Side-chain substitutions in a minibinder against a CHCH domain-containing protein

The target, a CHCH domain-containing protein from Dictyosteliales, or possibly one domain of it: MSSSNNSSGFVKNENRRPPPTMCDSVRAASLKCSETNSKYDCKIFFEAATKCRSEKTKLDDEEKTIKKYLNDELTEPQRISLQNRIDEIKSIKSKQYPVPN

The starting binder, a 94-residue minibinder: MSEMERVLRELREQAREFRRIARETPDPEERRSLERMAETSVFMGEIALRKRRKGGDESIREEVRQLRALLARYSPEKRRALLRALRRRRRARR

In silico complex, binder last:
Amino acid sequence: MSSSNNSSGFVKNENRRPPPTMCDSVRAASLKCSETNSKYDCKIFFEAATKCRSEKTKLDDEEKTIKKYLNDELTEPQRISLQNRIDEIKSIKSKQYPVPN
Amino acid sequence: MSEMERVLRELREQAREFRRIARETPDPEERRSLERMAETSVFMGEIALRKRRKGGDESIREEVRQLRALLARYSPEKRRALLRALRRRRRARR
């Protein structure tokens, strides 16, 4: 379902639904809790959502820096290591951050 | 000691700390991630040093700014807090 919406983005804006993020599930859990409970009772979900956003920002910043370095002269071990880390960052961002019980 | 040299030293120290935390981390996926962060810190420092030898003063200043921003996000205080949390989890699990 989610991946098919990204194939033709340059043509139109009708598919402007924001791309899924790793924080969608924890954000949804926080909102669902807030529908029927007080802010204080939902604190654990709010904190998890905040941690998710902080983690995503760290991963985005690291990925950006690594991509700049991949455009430079590298030894083969350096290239492999930086590419492996980028692949790992993408894998982490492709999964949902854990929703607390 | 130049600003670049100070930043490179801090990156090596950061890498040592991540490796130390990784040795105490039982979860294989989490341990591997910490090890990659350590390796990334070392390699980014090596690449920056090579770029310094080729670039002018403006390139060096921009590189130092970027590396300092990265160091600030993984401050020593945050790394120590992670280690304390790991040790609490280990004691609770026994």

The site consists of two target helices and the loop between them. One helix presents K58, E62, T65, K68 and Y69, the loop carries D72, E73 and L74, and the other helix presents P77, Q78, S81, N84, R85 and E88. The binder meets this surface with its helices 2 and 3.

All structures, and the effect of every substitution, are computed predictions rather than measurements. Each candidate is made from the current lead, initially the starting binder, and is compared with it.

1. With R36Y/I47L/R73H in place, predicted binding is weaker than for the current lead. In the lead, binder R36 forms a salt bridge with target E88, I47 rests against target Y69 and L74, and R73 lies against target K58. The candidate has no reliable pose, so its contacts are unknown. Tyrosine cannot keep the salt bridge, which may be part of the cost.

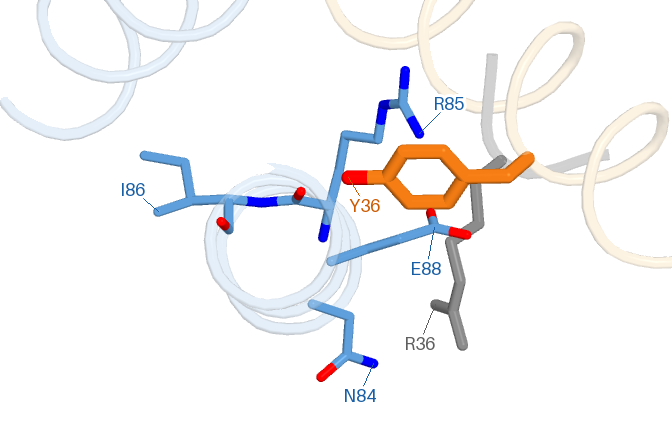
R36Y overlaid on the lead's pose, with the old side chain gray, the new one orange, and target N84, R85 and E88 blue. Here and below, any dashes link polar atoms that lie close in one sampled model; the text follows the consensus of the predictions, so the two can differ.

2. The F43L/I47E/Q66N candidate is assessed next, and its modelled binding is weaker than the lead's. Binder F43 normally covers target P77, Q78 and S81, while Q66 meets target K68. The new placement is uncertain, but glutamate at 47 would bring a charge against target Y69 and L74, where shedding water is probably costly.

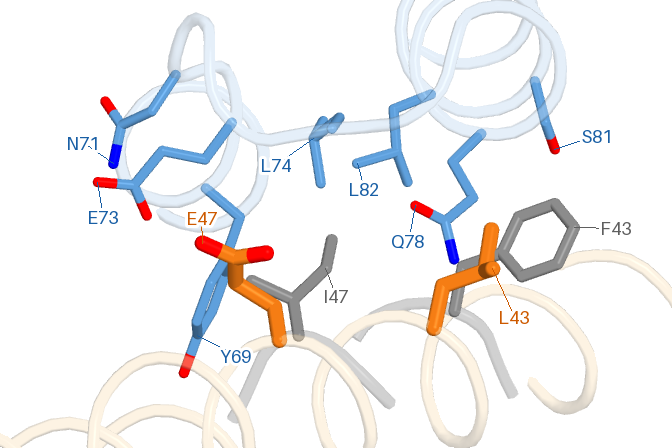
I47E and F43L beside target Y69, L74, Q78 and S81.

3. With R36Y/R50M/Y74N included, the binder is expected to underperform the current lead. Binder R50 donates a hydrogen bond to the backbone of target E73, and Y74 only grazes target E62. No dependable pose emerges. Methionine cannot replace that donor and tyrosine cannot form a salt bridge with target E88, so either loss could matter.

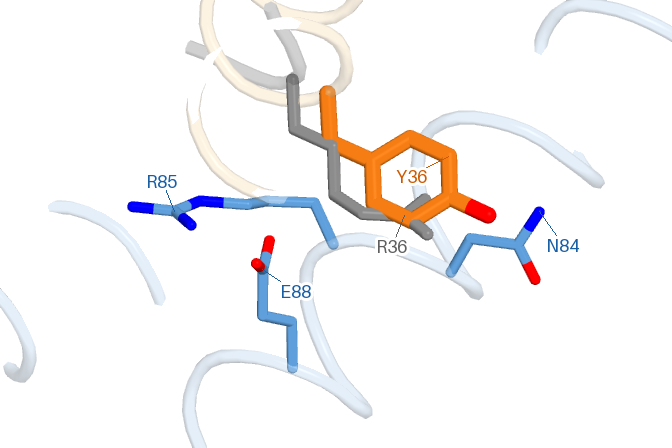
R36Y beside target N84, R85 and E88.

4. Carrying M44L/I47K/A48D, the binder forms a weaker predicted interaction than the lead does. Binder M44 and I47 both lie against target Y69, with A48 at its fringe. The new contacts are unresolved, though charged groups plausibly suit this aromatic ring less well than a nonpolar surround does.

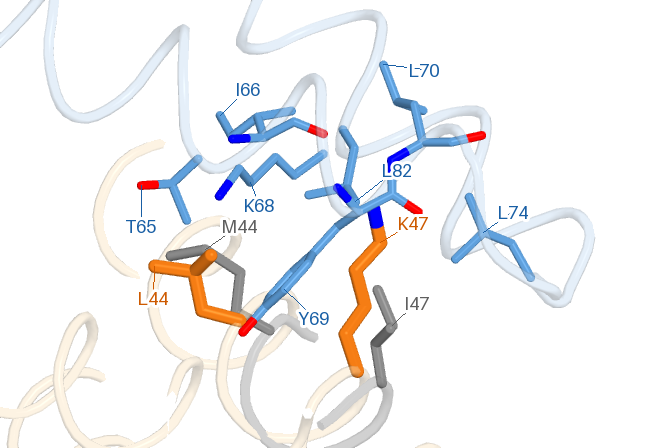
I47K and M44L overlaid on the lead's pose, near target T65, Y69 and L74.

5. The binder is altered by A48I/R73K/Y74A, and its modelled grip loosens. In the lead, binder R73 meets target K58, while A48 and Y74 merely brush target Y69 and E62, respectively. These modest contacts do not explain the result, and the candidate cannot be placed with confidence.

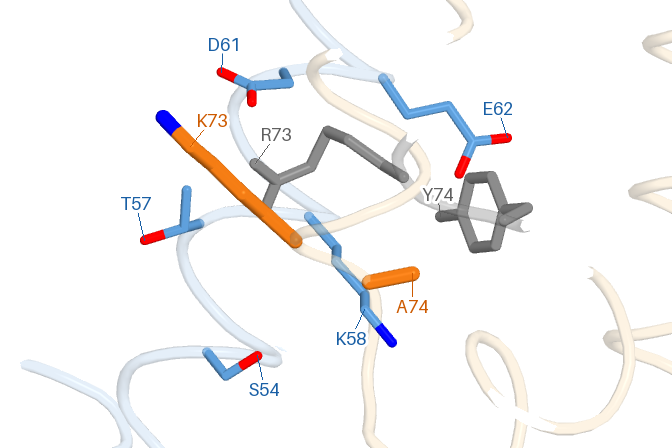
R73K and Y74A superimposed on the lead, near target K58, D61 and E62.

6. The S33D/F43G/A48R change seems to hurt predicted binding. The resulting pose is unclear. Glycine removes the binder ring that covers target P77 and also tends to destabilize helices. Binder S33 skims target R85 and E88, so aspartate might be repelled by the latter, while arginine at 48 might crowd target Y69.

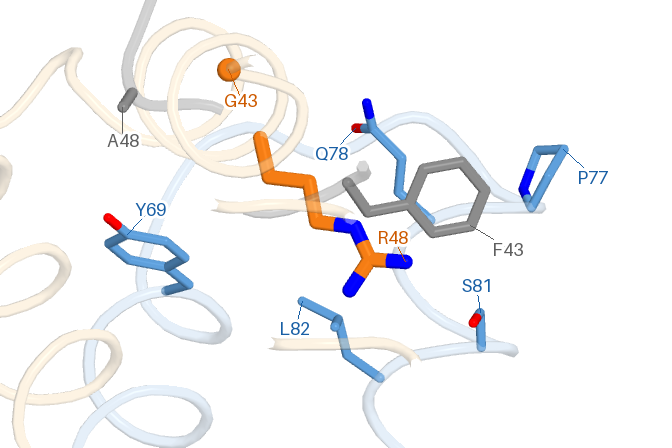
F43G and A48R overlaid on the lead's pose, near target Y69, P77 and Q78.

7. With R36K/E39L/F43V in place, computed binding is weaker than for the current lead. Lysine preserves the charge at binder position 36, but leucine forfeits the hydrogen bond from E39 to target S81. No trustworthy pose is available, although valine probably covers less of target P77 and Q78 than phenylalanine does.

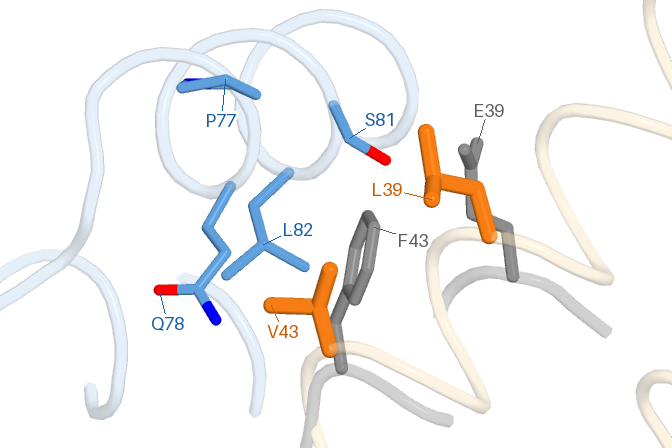
F43V and E39L beside target P77, Q78 and S81.

8. For the E29R/R36L/F43Y candidate, predicted binding falls below the lead's. Binder E29 has no consistent partner on the target, and the new contacts are uncertain. Leucine gives up the salt bridge to target E88, and tyrosine adds a hydroxyl that may fit poorly near target Q78. Their effects cannot be separated.

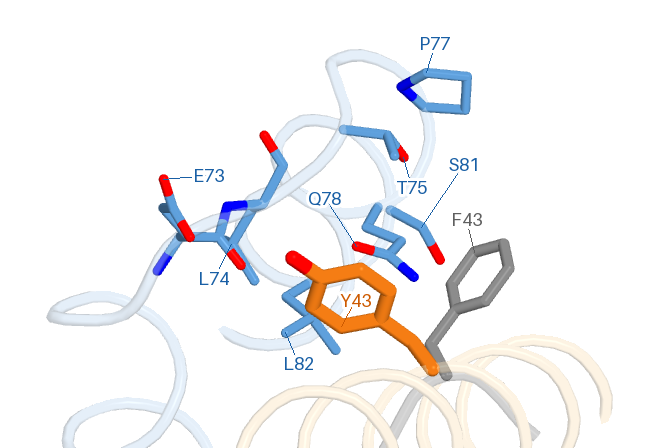
F43Y superimposed on the lead, near target P77, Q78 and S81.

9. When A48V/R50F/L67I is included, the binder is predicted to underperform the lead. Binder L67 presses against target Y69, and side chains that branch near the backbone at 48 and 67 could disturb the fit there. Phenylalanine also lacks arginine's donor for the target E73 backbone. Without a settled pose, both explanations are tentative.

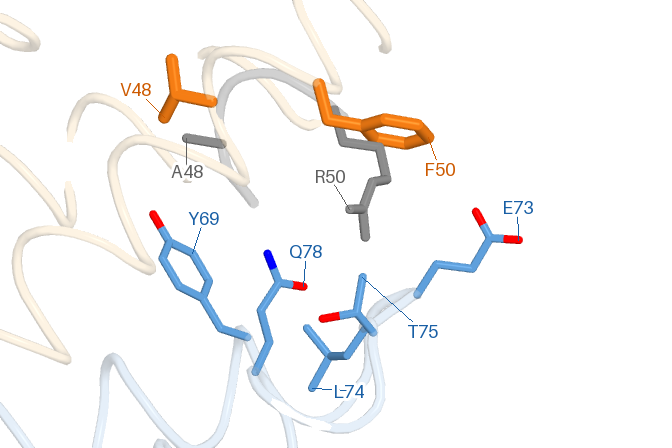
R50F and A48V overlaid on the lead's pose, near target Y69, E73 and L74.

10. Carrying F43M/M44D, the binder makes a weaker modelled interaction than the current lead. Its placement is doubtful. Flexible methionine replaces the flat ring over target P77, and short, charged aspartate seems a poor substitute for the nonpolar chain against target T65 and Y69.

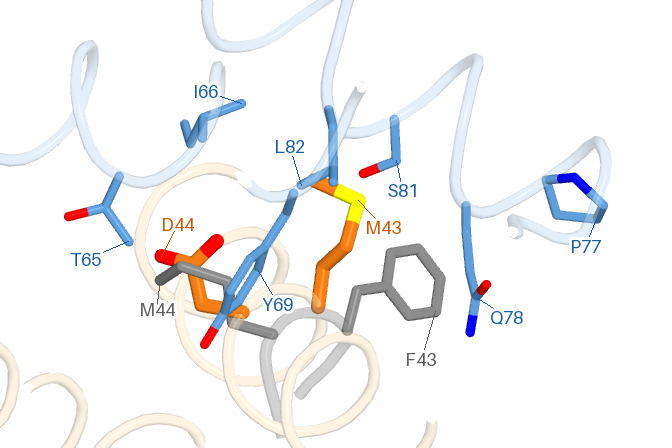
M44D and F43M superimposed on the lead, near target T65, Y69, P77 and Q78.

11. The binder receives E39S/R50Q/E63R, and its predicted hold slackens. The original side chains form hydrogen bonds with target S81, the E73 backbone and Y69, respectively. Their replacements cannot be located reliably, but serine and glutamine may fall short of those partners, and arginine cannot accept a hydrogen bond as glutamate does.

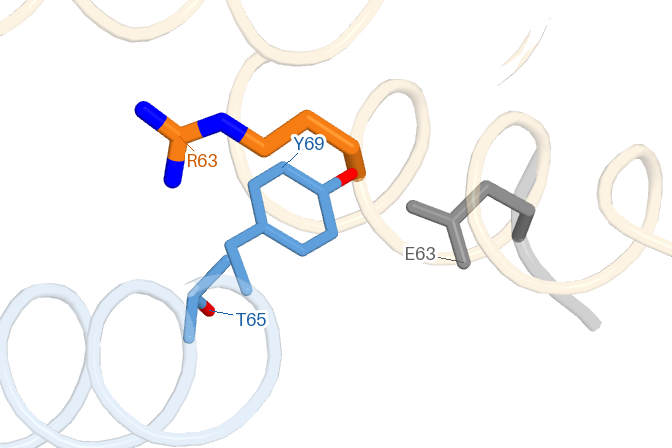
E63R overlaid on the lead's pose, near target T65 and Y69.

12. The M44L/K51R change appears to hurt computed binding. Binder M44 sits against target T65 and Y69, and K51 forms a salt bridge with target D72. Both substitutions conserve the side chain's character, yet the candidate finds no convincing pose. The contacts offer no explanation.

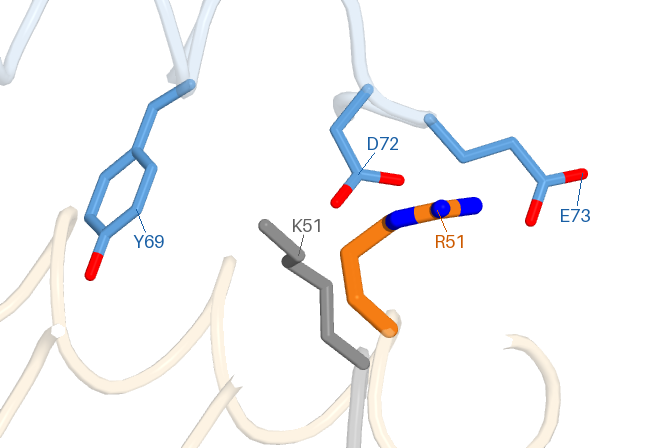
K51R superimposed on the lead, near target Y69, D72 and E73.

13. With M37E/A48W/R73S in place, binding is predicted to be weaker than for the lead, which is still the starting design. Binder M37 lightly touches target R85. The new geometry is undetermined, but tryptophan may be too bulky beside target Y69, and serine may be too short to reach target K58.

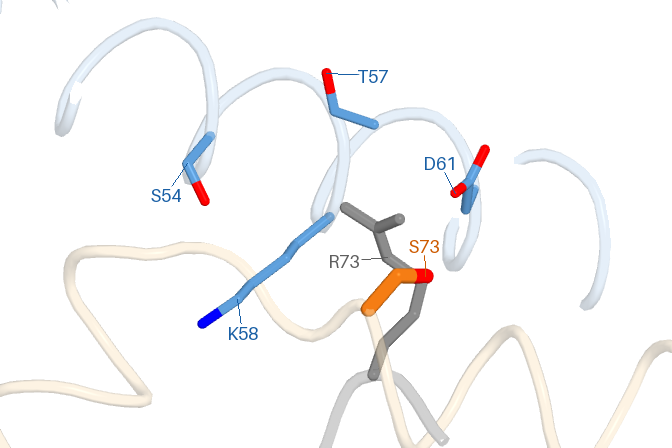
R73S overlaid on the lead's pose, near target T57, K58 and D61.

14. The K51R/Q66A candidate is assessed here, and its predicted binding is stronger than the lead's. Binder R51 keeps the salt bridge to target D72 and now also lies against target K68 and Y69, perhaps because its flat guanidinium group offers more surface than lysine's amine. Binder A66 gives up glutamine's contact with target K68 and only skims target E62 and T65. Since K51R also appears in candidate 12, it does not guarantee a gain. Both substitutions are carried forward.

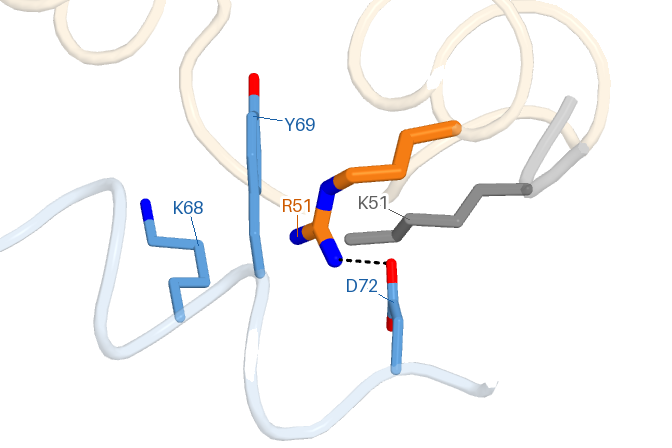
K51R beside target K68, Y69 and D72.

15. With R36Y/M44L/E46Q included, the binder is expected to fall far short of the current lead. In this lead, binder M44 contacts target T65, I66, Y69 and L82, E46 hydrogen-bonds to target Q78, and R36 has no stable partner. A lost salt bridge therefore cannot be blamed. The candidate's pose is unreliable, and the large drop remains unexplained.

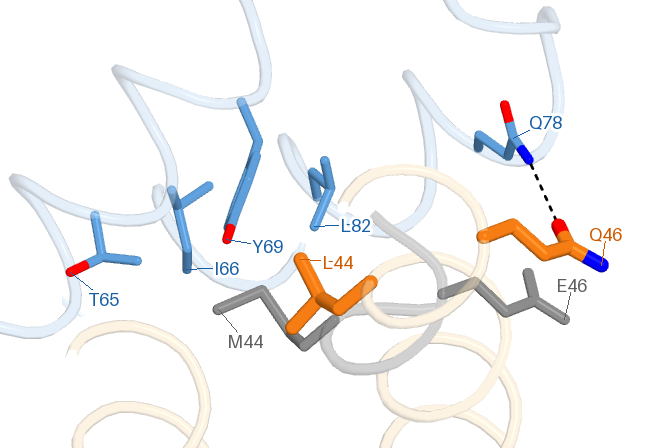
M44L and E46Q beside target I66, Y69, Q78 and L82.

16. Carrying T40E/M44S/E58V, the binder forms a far weaker predicted interaction than the lead. Binder T40 hydrogen-bonds to target S81, while binder E58 just brushes target K68. No firm pose results. Serine probably leaves the nonpolar surface of target I66, Y69 and L82 poorly covered, and glutamate at 40 would put a charge beside it.

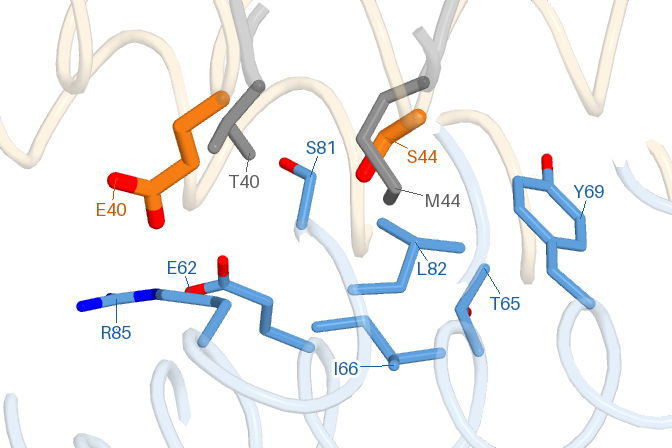
M44S and T40E superimposed on the lead, near target I66, Y69, S81 and L82.

17. The binder is altered by T40V/E46Q/P76E, and its modelled grip tightens greatly. Binder V40 trades threonine's hydrogen bond to target S81 for packing against target L82 and R85. Valine has nearly the same shape with a methyl in place of the hydroxyl, which suggests that this spot prefers a nonpolar group. Binder Q46 keeps the hydrogen bond to target Q78. Where proline had no lasting contact, binder E76 forms a salt bridge with target K58, despite the like charge of target E55 nearby. Binder R36 also regains contact with target N84, R85 and E88. No single substitution can be credited, and all three enter the lead.

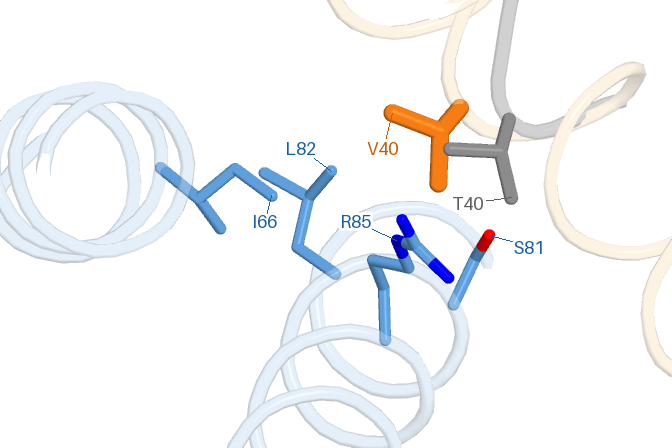
T40V beside target I66, S81, L82 and R85.

18. The E39N/M44L/R73H change seems to help predicted binding. Binder R73 had salt bridges to target E55 and E62 and touched L59, but sat near the positive target R85. H73 instead lies against target K58 and E62 and hydrogen-bonds to the latter, possibly easing that repulsion. Binder N39 loses the hydrogen bond to target S81. Binder L44 keeps target Y69 and L82 but releases T65 and I66, and binder V40 now reaches that isoleucine. Elsewhere, binder R51 is no longer close to the like-charged target K68, while R36 and A48 lose their packing on target R85 and Y69, respectively. M44L and R73H both appear in earlier losing candidates, so their value may depend on context. All three substitutions are kept.

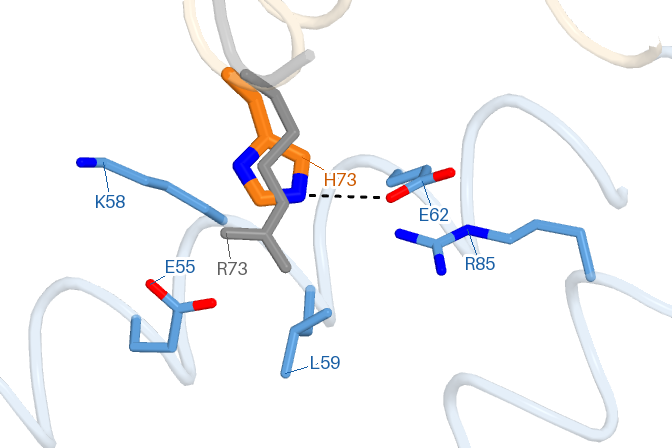
R73H beside target E55, K58, E62 and R85.

19. With F43H/L70E/E77Q in place, predicted binding is far weaker than for the current lead. The candidate cannot be positioned reliably. Binder L70 rests on target E62, so glutamate there would probably be repelled, and histidine offers target P77 a smaller, more polar ring. Removing the charge of binder E77 near target E55 looks favorable, but any benefit appears to be outweighed.

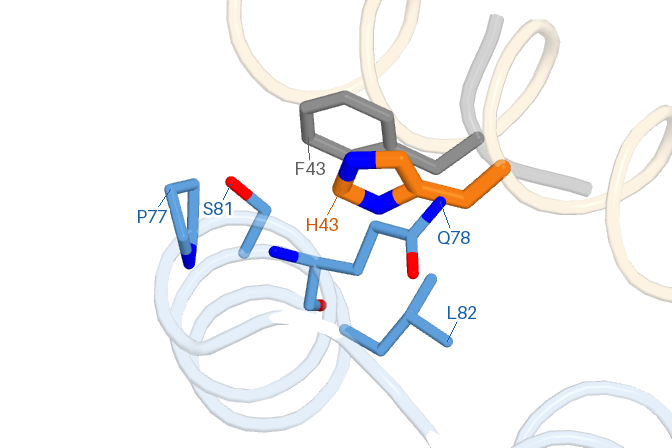
F43H overlaid on the lead's pose, near target P77, Q78 and S81.

The best design is candidate 18, which carries E39N/T40V/M44L/E46Q/K51R/Q66A/R73H/P76E. Its interface is modelled with confidence, and its predicted binding is far stronger than that of the starting binder.

Its sequence: MSEMERVLRELREQAREFRRIARETPDPEERRSLERMANVSVFLGQIALRRRRKGGDESIREEVRALRALLAHYSEEKRRALLRALRRRRRARR

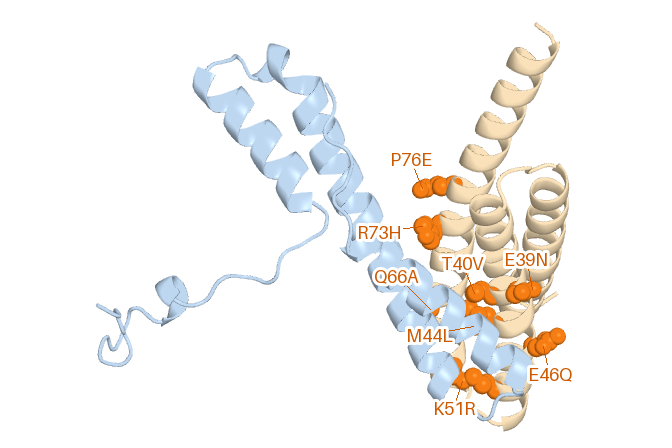
The final complex, with the target pale blue, the binder pale orange, and side chains that differ from the start as orange spheres.

For this target, the predictions favor a nonpolar center on the binder. V40 lies against target I66, L82 and R85, F43 covers target P77, Q78 and S81, and L44, I47 and L67 gather around target Y69. Around that center they favor matched polar partners: binder S33 and R36 for target E88, Q46 for target Q78, R50 for the target E73 backbone, and R51 for target D72. On helix 3, binder E62 pairs with target K68, E63 hydrogen-bonds to target Y69, and R80 pairs with target E55, while L70, H73 and Y74 surround target E62.

The predictions disfavor candidates that put charge at binder positions 40, 44, 47 or 70, shrink 44 to serine, enlarge A48, or replace R36, F43 or R50. Every candidate combines substitutions, so these are patterns rather than isolated effects, and even a conservative substitution needs to be judged together with its neighbors.